Q: The target is a DUF4258 domain-containing protein from unclassified Elusimicrobiota: MVVTYTKHCEIRIKQRNLKKSYIEQTVLKPDKTIDSFGKRKLAQKKLFDKTLEVVFIQENNDFIIITAYWLTEVKE

The starting nanobody, numbered sequentially like the target: QVQLQESGGGLVQAGGSLRLSCAASGRTFSSLNIGWFRQAPGKEREFVAAVRISSGSTYYADSVKGRFTISRDNAKNTVFLQMNSLKPEDTAVYYCAGRDGYYRLSIDDLYDYWGKGTQVTVSS

The two are predicted to dock like this:
């Protein structure tokens, strides 16, 4: 299993005060997974008192992380 | 494919108004979500406003609510951002961005199509 982060995604993780461990817990043992547009999937997991959402592509047992954010920071 | 072109930027005094346009070309305008994002020098790009073209539903960042209005003209394949009561902190390059599909409109990472940006400068 390999989890891959783009340079842009790593910058966003730092800006949003996320840890890669939160993202990895979420994609490996999600509370909910939603198929999205194209090859992208969404995984959600309650961590602490917030829900993390991770957008990713899964290839076999490997994960490519597109982005991640707390749902409380979504402005819509 | 979709191409986006911003226009309407410029220099304006604080308290003034400016109207930005985002003209879309391509076959998928009616299914797009169009968002406005802005980036000031040395700062992160931030969400401003978005509209779901199919429904006309609109969404705003807290910092612009009550001052900015996003709208659409489907006949012209154009989205507008009316900016009223402008403040010096609104100074930024404003980008319009577009995306097919139905998920998080305020997350810039999820937009596939981007304009080149238009400068807005608000003087005090």
């Amino acid at each position: 299993m390999v989890v891959t982060y783009t340079k842009h995604c790593e910058i966003r993780i730092k800006q949003r005060n996320l840890k890669k461990s939160y993202i990895e817990q979420t994609v490996l043992k999600p509370d909910k997974t939603i198929d999205s547009f194209g090859k992208r999937k969404l995984a959600q997991k309650k961590l602490f008192d917030k829900t993390l959402e991770v957008v990713f592509i899964q290839e076999n047992n490997d994960f490519i992380i597109i982005t991640a954010y707390w749902l409380t920071e979504v402005k819509e | 494919q979709v191409q986006l072109q911003e226009s309407g930027g410029g220099l304006v005094q604080a308290g003034g108004s400016l109207r930005l346009s985002c003209a879309a070309s391509g076959r998928t305008f009616s299914s797009l979500n169009i968002g406005w994002f802005r980036q000031a020098p040395g700062k992160e790009r931030e969400f401003v406003a978005a509209v779901r073209i199919s429904s006309g539903s609109t969404y705003y960042a807290d910092s612009v609510k009550g001052r900015f209005t996003i709208s659409r003209d489907n006949a012209k394949n154009t989205v507008f951002l009316q900016m009223n009561s402008l403040k010096p902190e609104d100074t930024a390059v404003y980008y319009c961005a577009g995306r097919d599909g139905y998920y998080r409109l305020s997350i810039d990472d999820l937009y596939d199509y981007w304009g080149k940006g238009t400068q807005v400068t608000v003087s005090s």

A: All structures and binding outcomes here are computed, not measured.

Q: The first design is R104Q+D108R, in the binder's CDR3. R104 forms a salt bridge with the target's E53 and touches Y69, V74 and E76, while D108 pairs with target R12. What happens?

A: Computed binding drops sharply, and no reliable pose emerges. Both charge pairs are probably lost, and R108 may repel the target's R12.

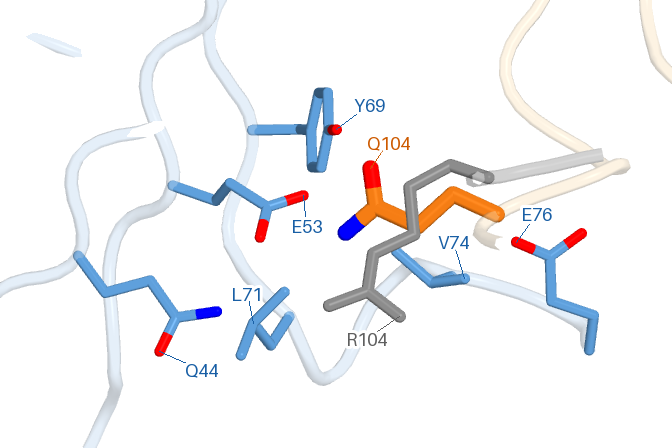
R104Q near target E53, Y69 and V74, with the old side chain gray, the new orange and target residues blue. Throughout, dashed lines are the polar contacts of just the one model drawn; the text goes by what most predictions agree on, which may be fewer bonds.

Q: What about S106I? Serine here hydrogen-bonds to the backbone of target K75 and also contacts E76.

A: It is expected to be a weaker binder. Isoleucine touches target V74 instead, which apparently cannot make up for the lost hydrogen bonds.

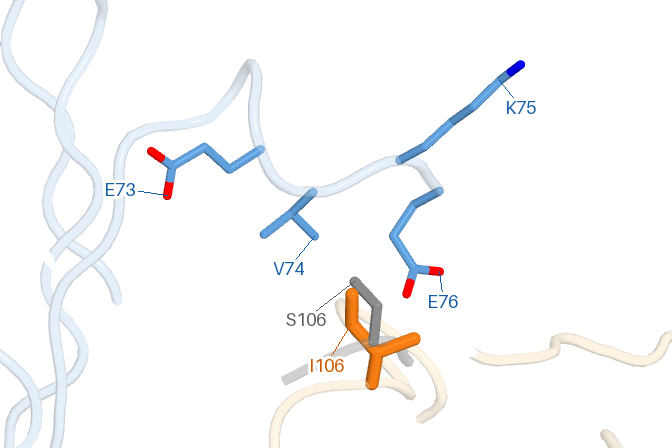
S106I beside target V74, K75 and E76.

Q: Next is D100L+L105Q+D108F+D112N. The old residues meet the target's F37, E76, R12 and R40, respectively.

A: Computed binding goes far down, with no dependable model of the complex. Removing the acids that pair with target arginines may contribute.

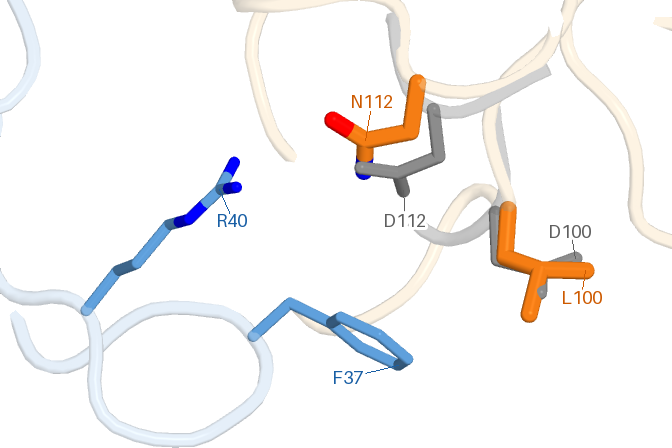
D112N and D100L near target F37 and R40.

Q: And R104Q+S106F+I107F+D108N? These positions hold the target's E53, K75, Y69 and R12.

A: A much weaker binder is expected, and its placement is uncertain. Salt bridges are removed while bulky rings are added, and either could hurt.

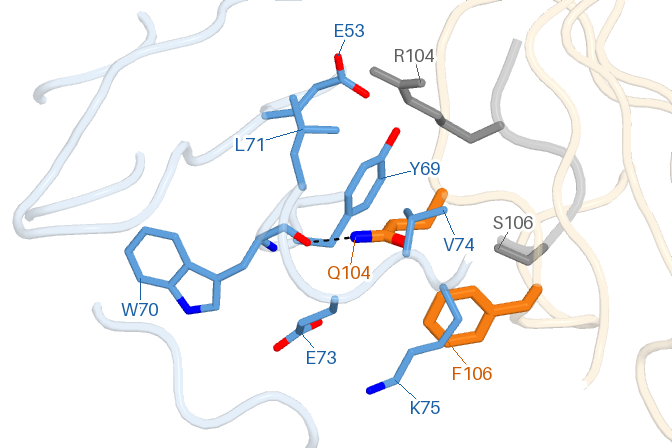
R104Q and S106F near target E53, Y69 and K75.

Q: How does Y59A+R104G+L105N+D109G fare? Y59, in CDR2, and L105 touch target E76, R104 pairs with E53, and D109 with R12 and R16.

A: Computed binding falls steeply, leaving no convincing pose. The glycines remove charged anchors and may loosen the loop.

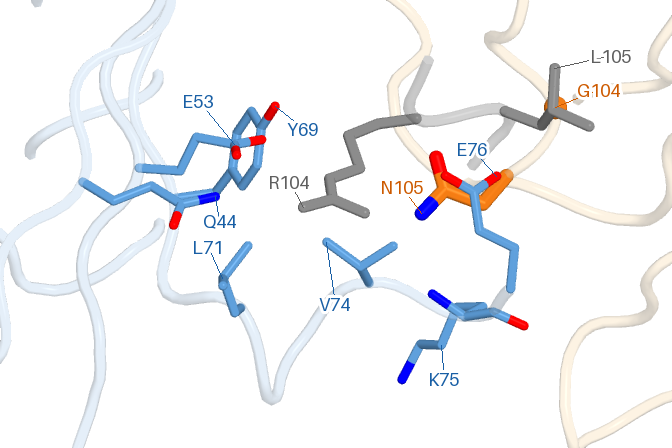
R104G and L105N near target E53 and E76.

Q: Take D100Y+D108M+L110R+D112L. The aspartates contact target F37, R12 and R40, and L110 rests against V55 and T67.

A: This is expected to bind far more weakly, with no settled pose. Losing acids and adding arginine plausibly clashes with the target's positive charges.

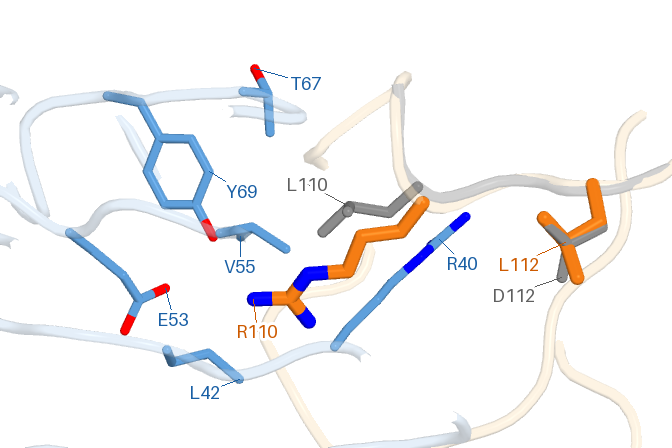
L110R and D112L near target R40, V55 and T67.

Q: What does D109S do alone? The aspartate pairs with target R12 and R16 and hydrogen-bonds to T67.

A: Computed binding goes down, and the pose becomes unreliable. Serine can hydrogen-bond but lacks the charge that likely attracts those arginines.

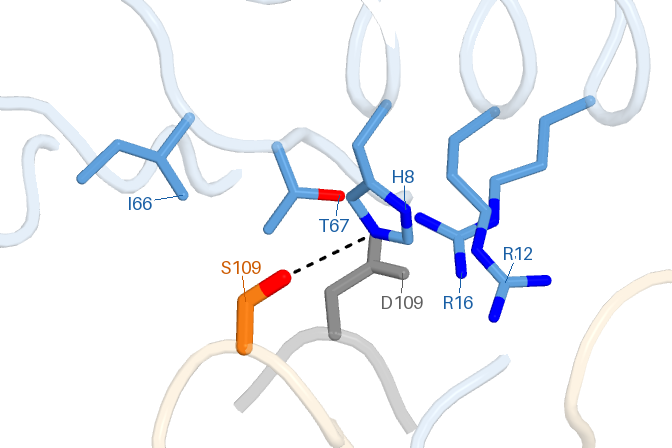
D109S near target R12, R16 and T67.

Q: Then L105F+S106A+D108L, where the old residues bond to the target's E76, K75 and R12?

A: A weaker binder is expected, again without a trustworthy pose. The missing hydroxyl and acid are plausible causes, though neither is isolated here.

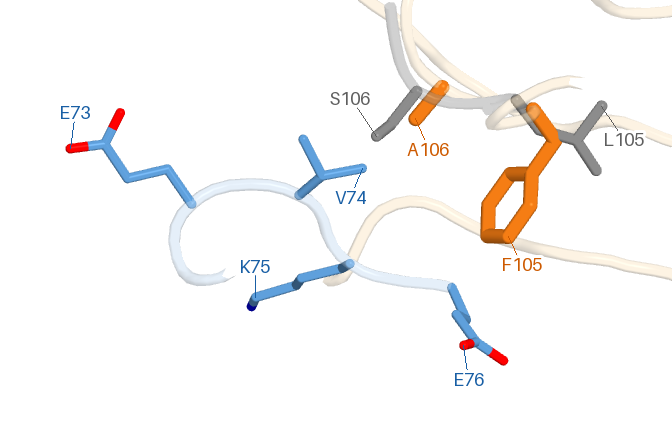
S106A and L105F near target K75 and E76.

Q: D112E lengthens the acid that pairs with target R40. What follows?

A: Computed binding goes up, making this the new baseline. The pose shifts, and E112 lies against target F37 instead of pairing with R40. Framework residues E44 and R45 now contact the target's I11 and R12, and R104 trades Y69 for L71. Binder D100 leaves F37, and L105 loses its hydrogen bond to E76. The gain may come from this overall rearrangement.

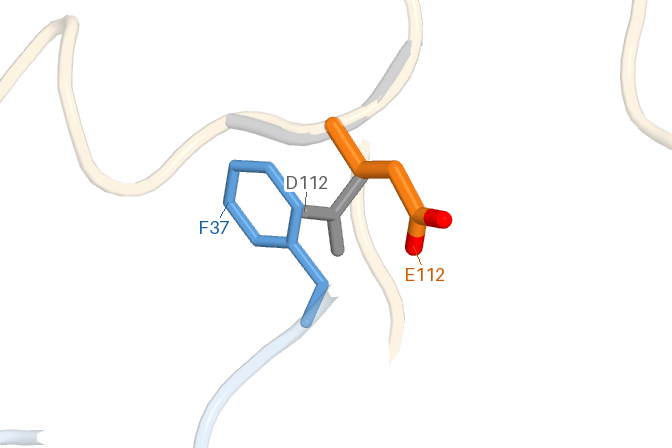
D112E beside target F37.

Q: On that baseline, what about Y102T+Y103F+L105F? Y102 has no stable contact, Y103 grazes target D35 and E76, and L105 only brushes E76.

A: It is expected to be a stronger binder, and all three changes carry forward. F105 sits against target E76, and R104 regains Y69. T102 and F103 make little or no contact. Closer packing may help, but the credit cannot be divided.

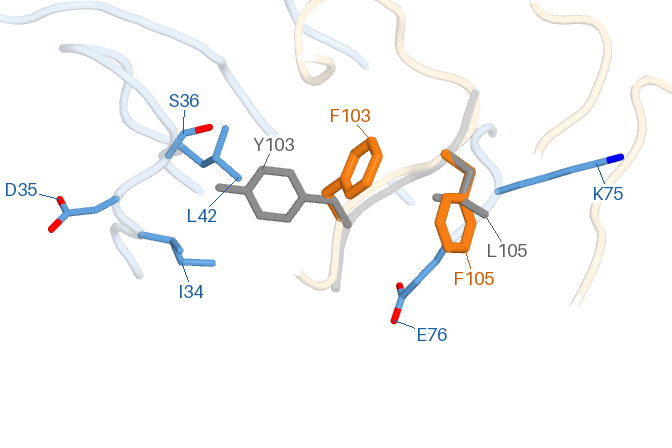
Y103F and L105F near target D35 and E76.

Q: Next comes Y59L+D109E+L110R+E112D. Y59 skims target E76, D109 now bonds to H8 and R40, L110 touches V55, and E112 touches F37.

A: Computed binding drops heavily, and no pose is well supported. Arginine probably suits the hydrophobic V55 poorly, and glutamate may be too long at 109.

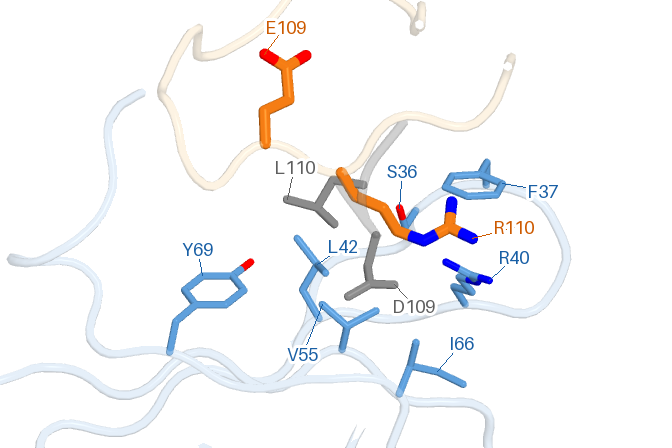
L110R and D109E near target R40, V55 and I66.

Q: And E112F, replacing the glutamate against target F37?

A: A far weaker binder is expected. F112 still touches the target's F37, so the contacts don't explain the drop. Negative charge may matter here even without a salt bridge.

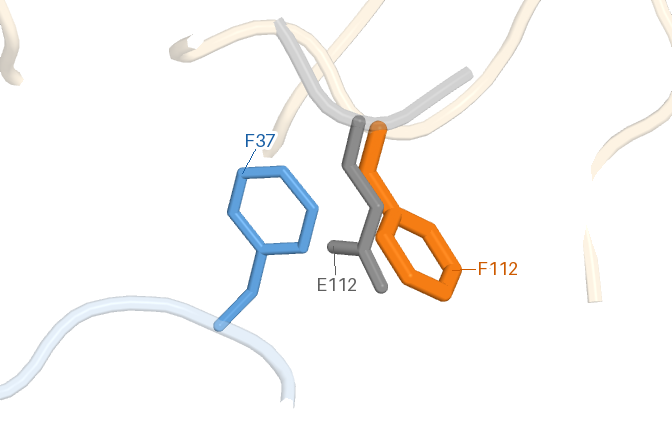
E112F beside target F37.

Q: What about R104S+L110T? R104 pairs with target E53 and E76 and touches Y69, L71 and V74, while L110 meets V55.

A: Computed binding goes down a long way. Both new residues touch just Y69 on the target, and binder R99 loses S36 and F37. The shorter side chains likely sacrifice both charge pairing and hydrophobic contact.

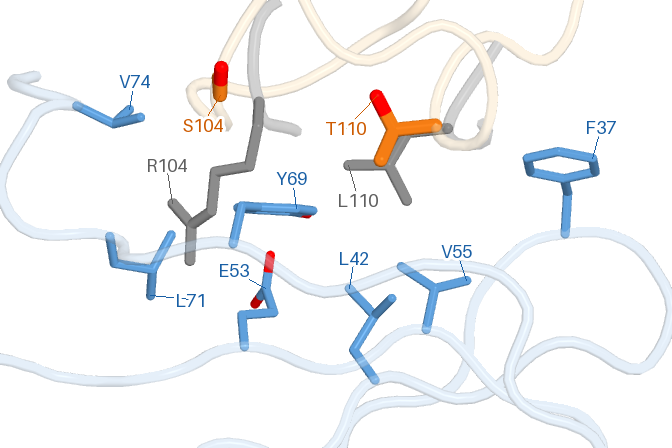
R104S and L110T near target E53, V55 and Y69.

Q: Consider F105K+I107V. F105 lies against target E76, and I107 against Y69 and V74.

A: Computed binding rises, and this becomes the baseline. K105 touches target V74 and forms a backbone-to-backbone hydrogen bond with it, V107 keeps isoleucine's partners, and L110 gains L42. Binder K65 leaves the like-charged target K75, while R104 loses Y69 and its E76 salt bridge. Since any backbone could in principle make the new bond, a better-seated loop may be the explanation.

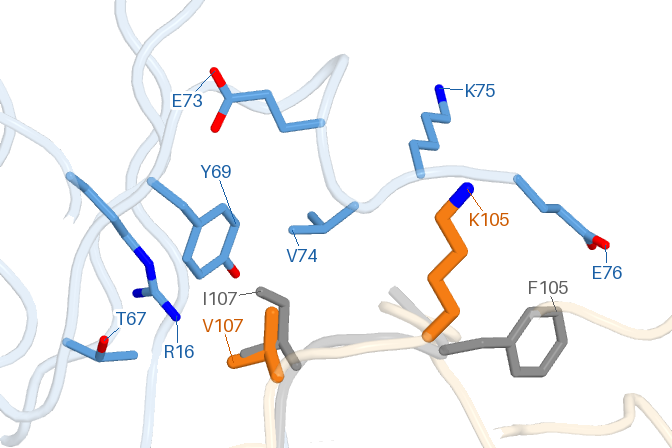
I107V and F105K near target Y69, V74 and E76.

Q: How about Y59H+R99S+D108E+E112D? Y59 hydrogen-bonds to target E76, R99 contacts S36 and F37, D108 pairs with R12, and E112 touches F37.

A: A stronger binder is expected, so all four changes join the baseline. H59 and D112 keep their predecessors' contacts, while S99 has no lasting one. E108 retains target R12 and also reaches H8. Binder S57 gains a hydrogen bond to E76, and T102 meets L42. These additions may help, though no single change can be credited.

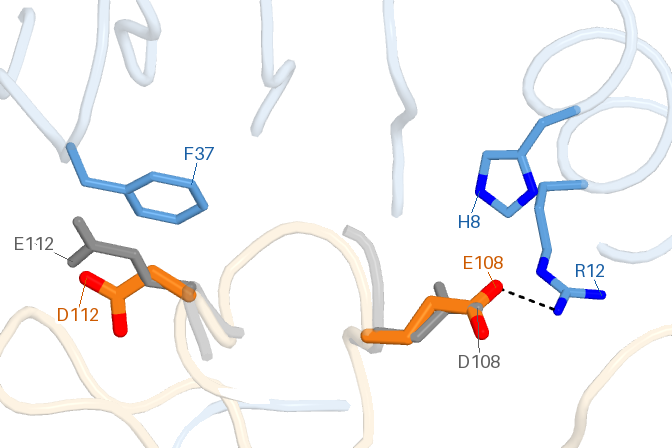
D108E and E112D near target H8, R12 and F37.

Q: And S106R+D109L+Y111F+D112G? S106 grazes target E73 and V74, D109 bonds to H8 and R40, and Y111 and D112 meet F37, the tyrosine only lightly.

A: Computed binding plunges, with no credible pose. Removing both acids and adding arginine probably upsets the charge match.

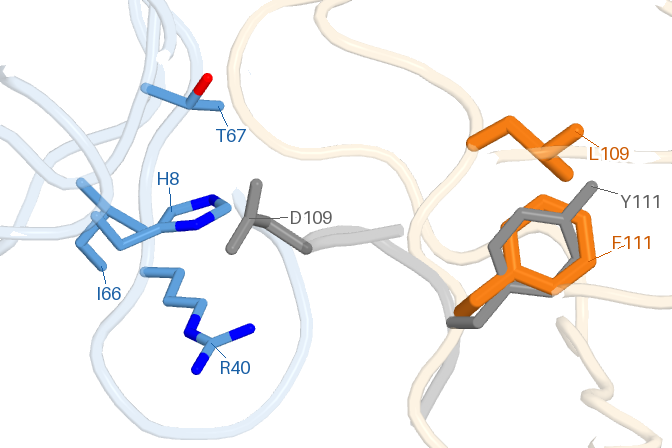
D109L and Y111F near target H8, R40 and T67.

Q: Which design comes out best?

A: The one carrying Y59H+R99S+Y102T+Y103F+L105K+I107V+D108E, with position 112 back to aspartate. It has a confidently modelled interface and is expected to be a far stronger binder than the start: QVQLQESGGGLVQAGGSLRLSCAASGRTFSSLNIGWFRQAPGKEREFVAAVRISSGSTHYADSVKGRFTISRDNAKNTVFLQMNSLKPEDTAVYYCAGSDGTFRKSVEDLYDYWGKGTQVTVSS

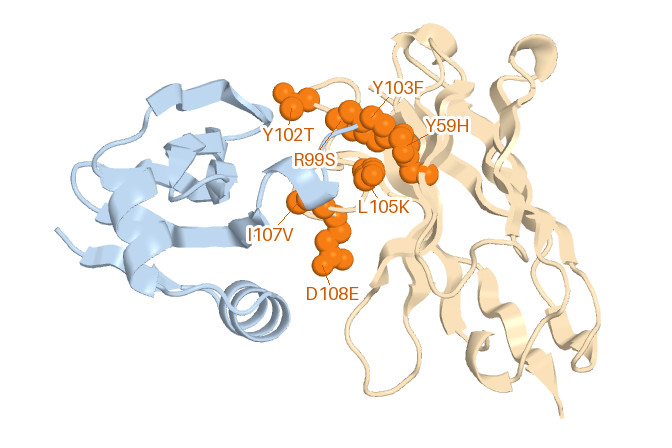
The final complex, with the target pale blue, the binder pale orange and side chains that differ from the start as orange spheres.

Q: What does this target want from a binder?

A: The predictions favor an interface carried mainly by CDR3, with acids at three binder positions: glutamate at 108 for target R12 and H8, aspartate at 109 for H8 and the R40 backbone, and aspartate or glutamate at 112 beside F37.

They also favor arginine at 104 for target E53, and aliphatic side chains at 107, for Y69 and V74, and 110, for L42 and V55. Binder K105 bonds to the target's V74 backbone, while CDR2 offers R52, S57 and H59 as polar partners for E76.

The predictions argue against removing those acids, replacing R104, putting polar or charged residues at 110, or enlarging S106. Only the effects at 106, 109 and 112 are seen in single changes, so the rest is inferred from combinations.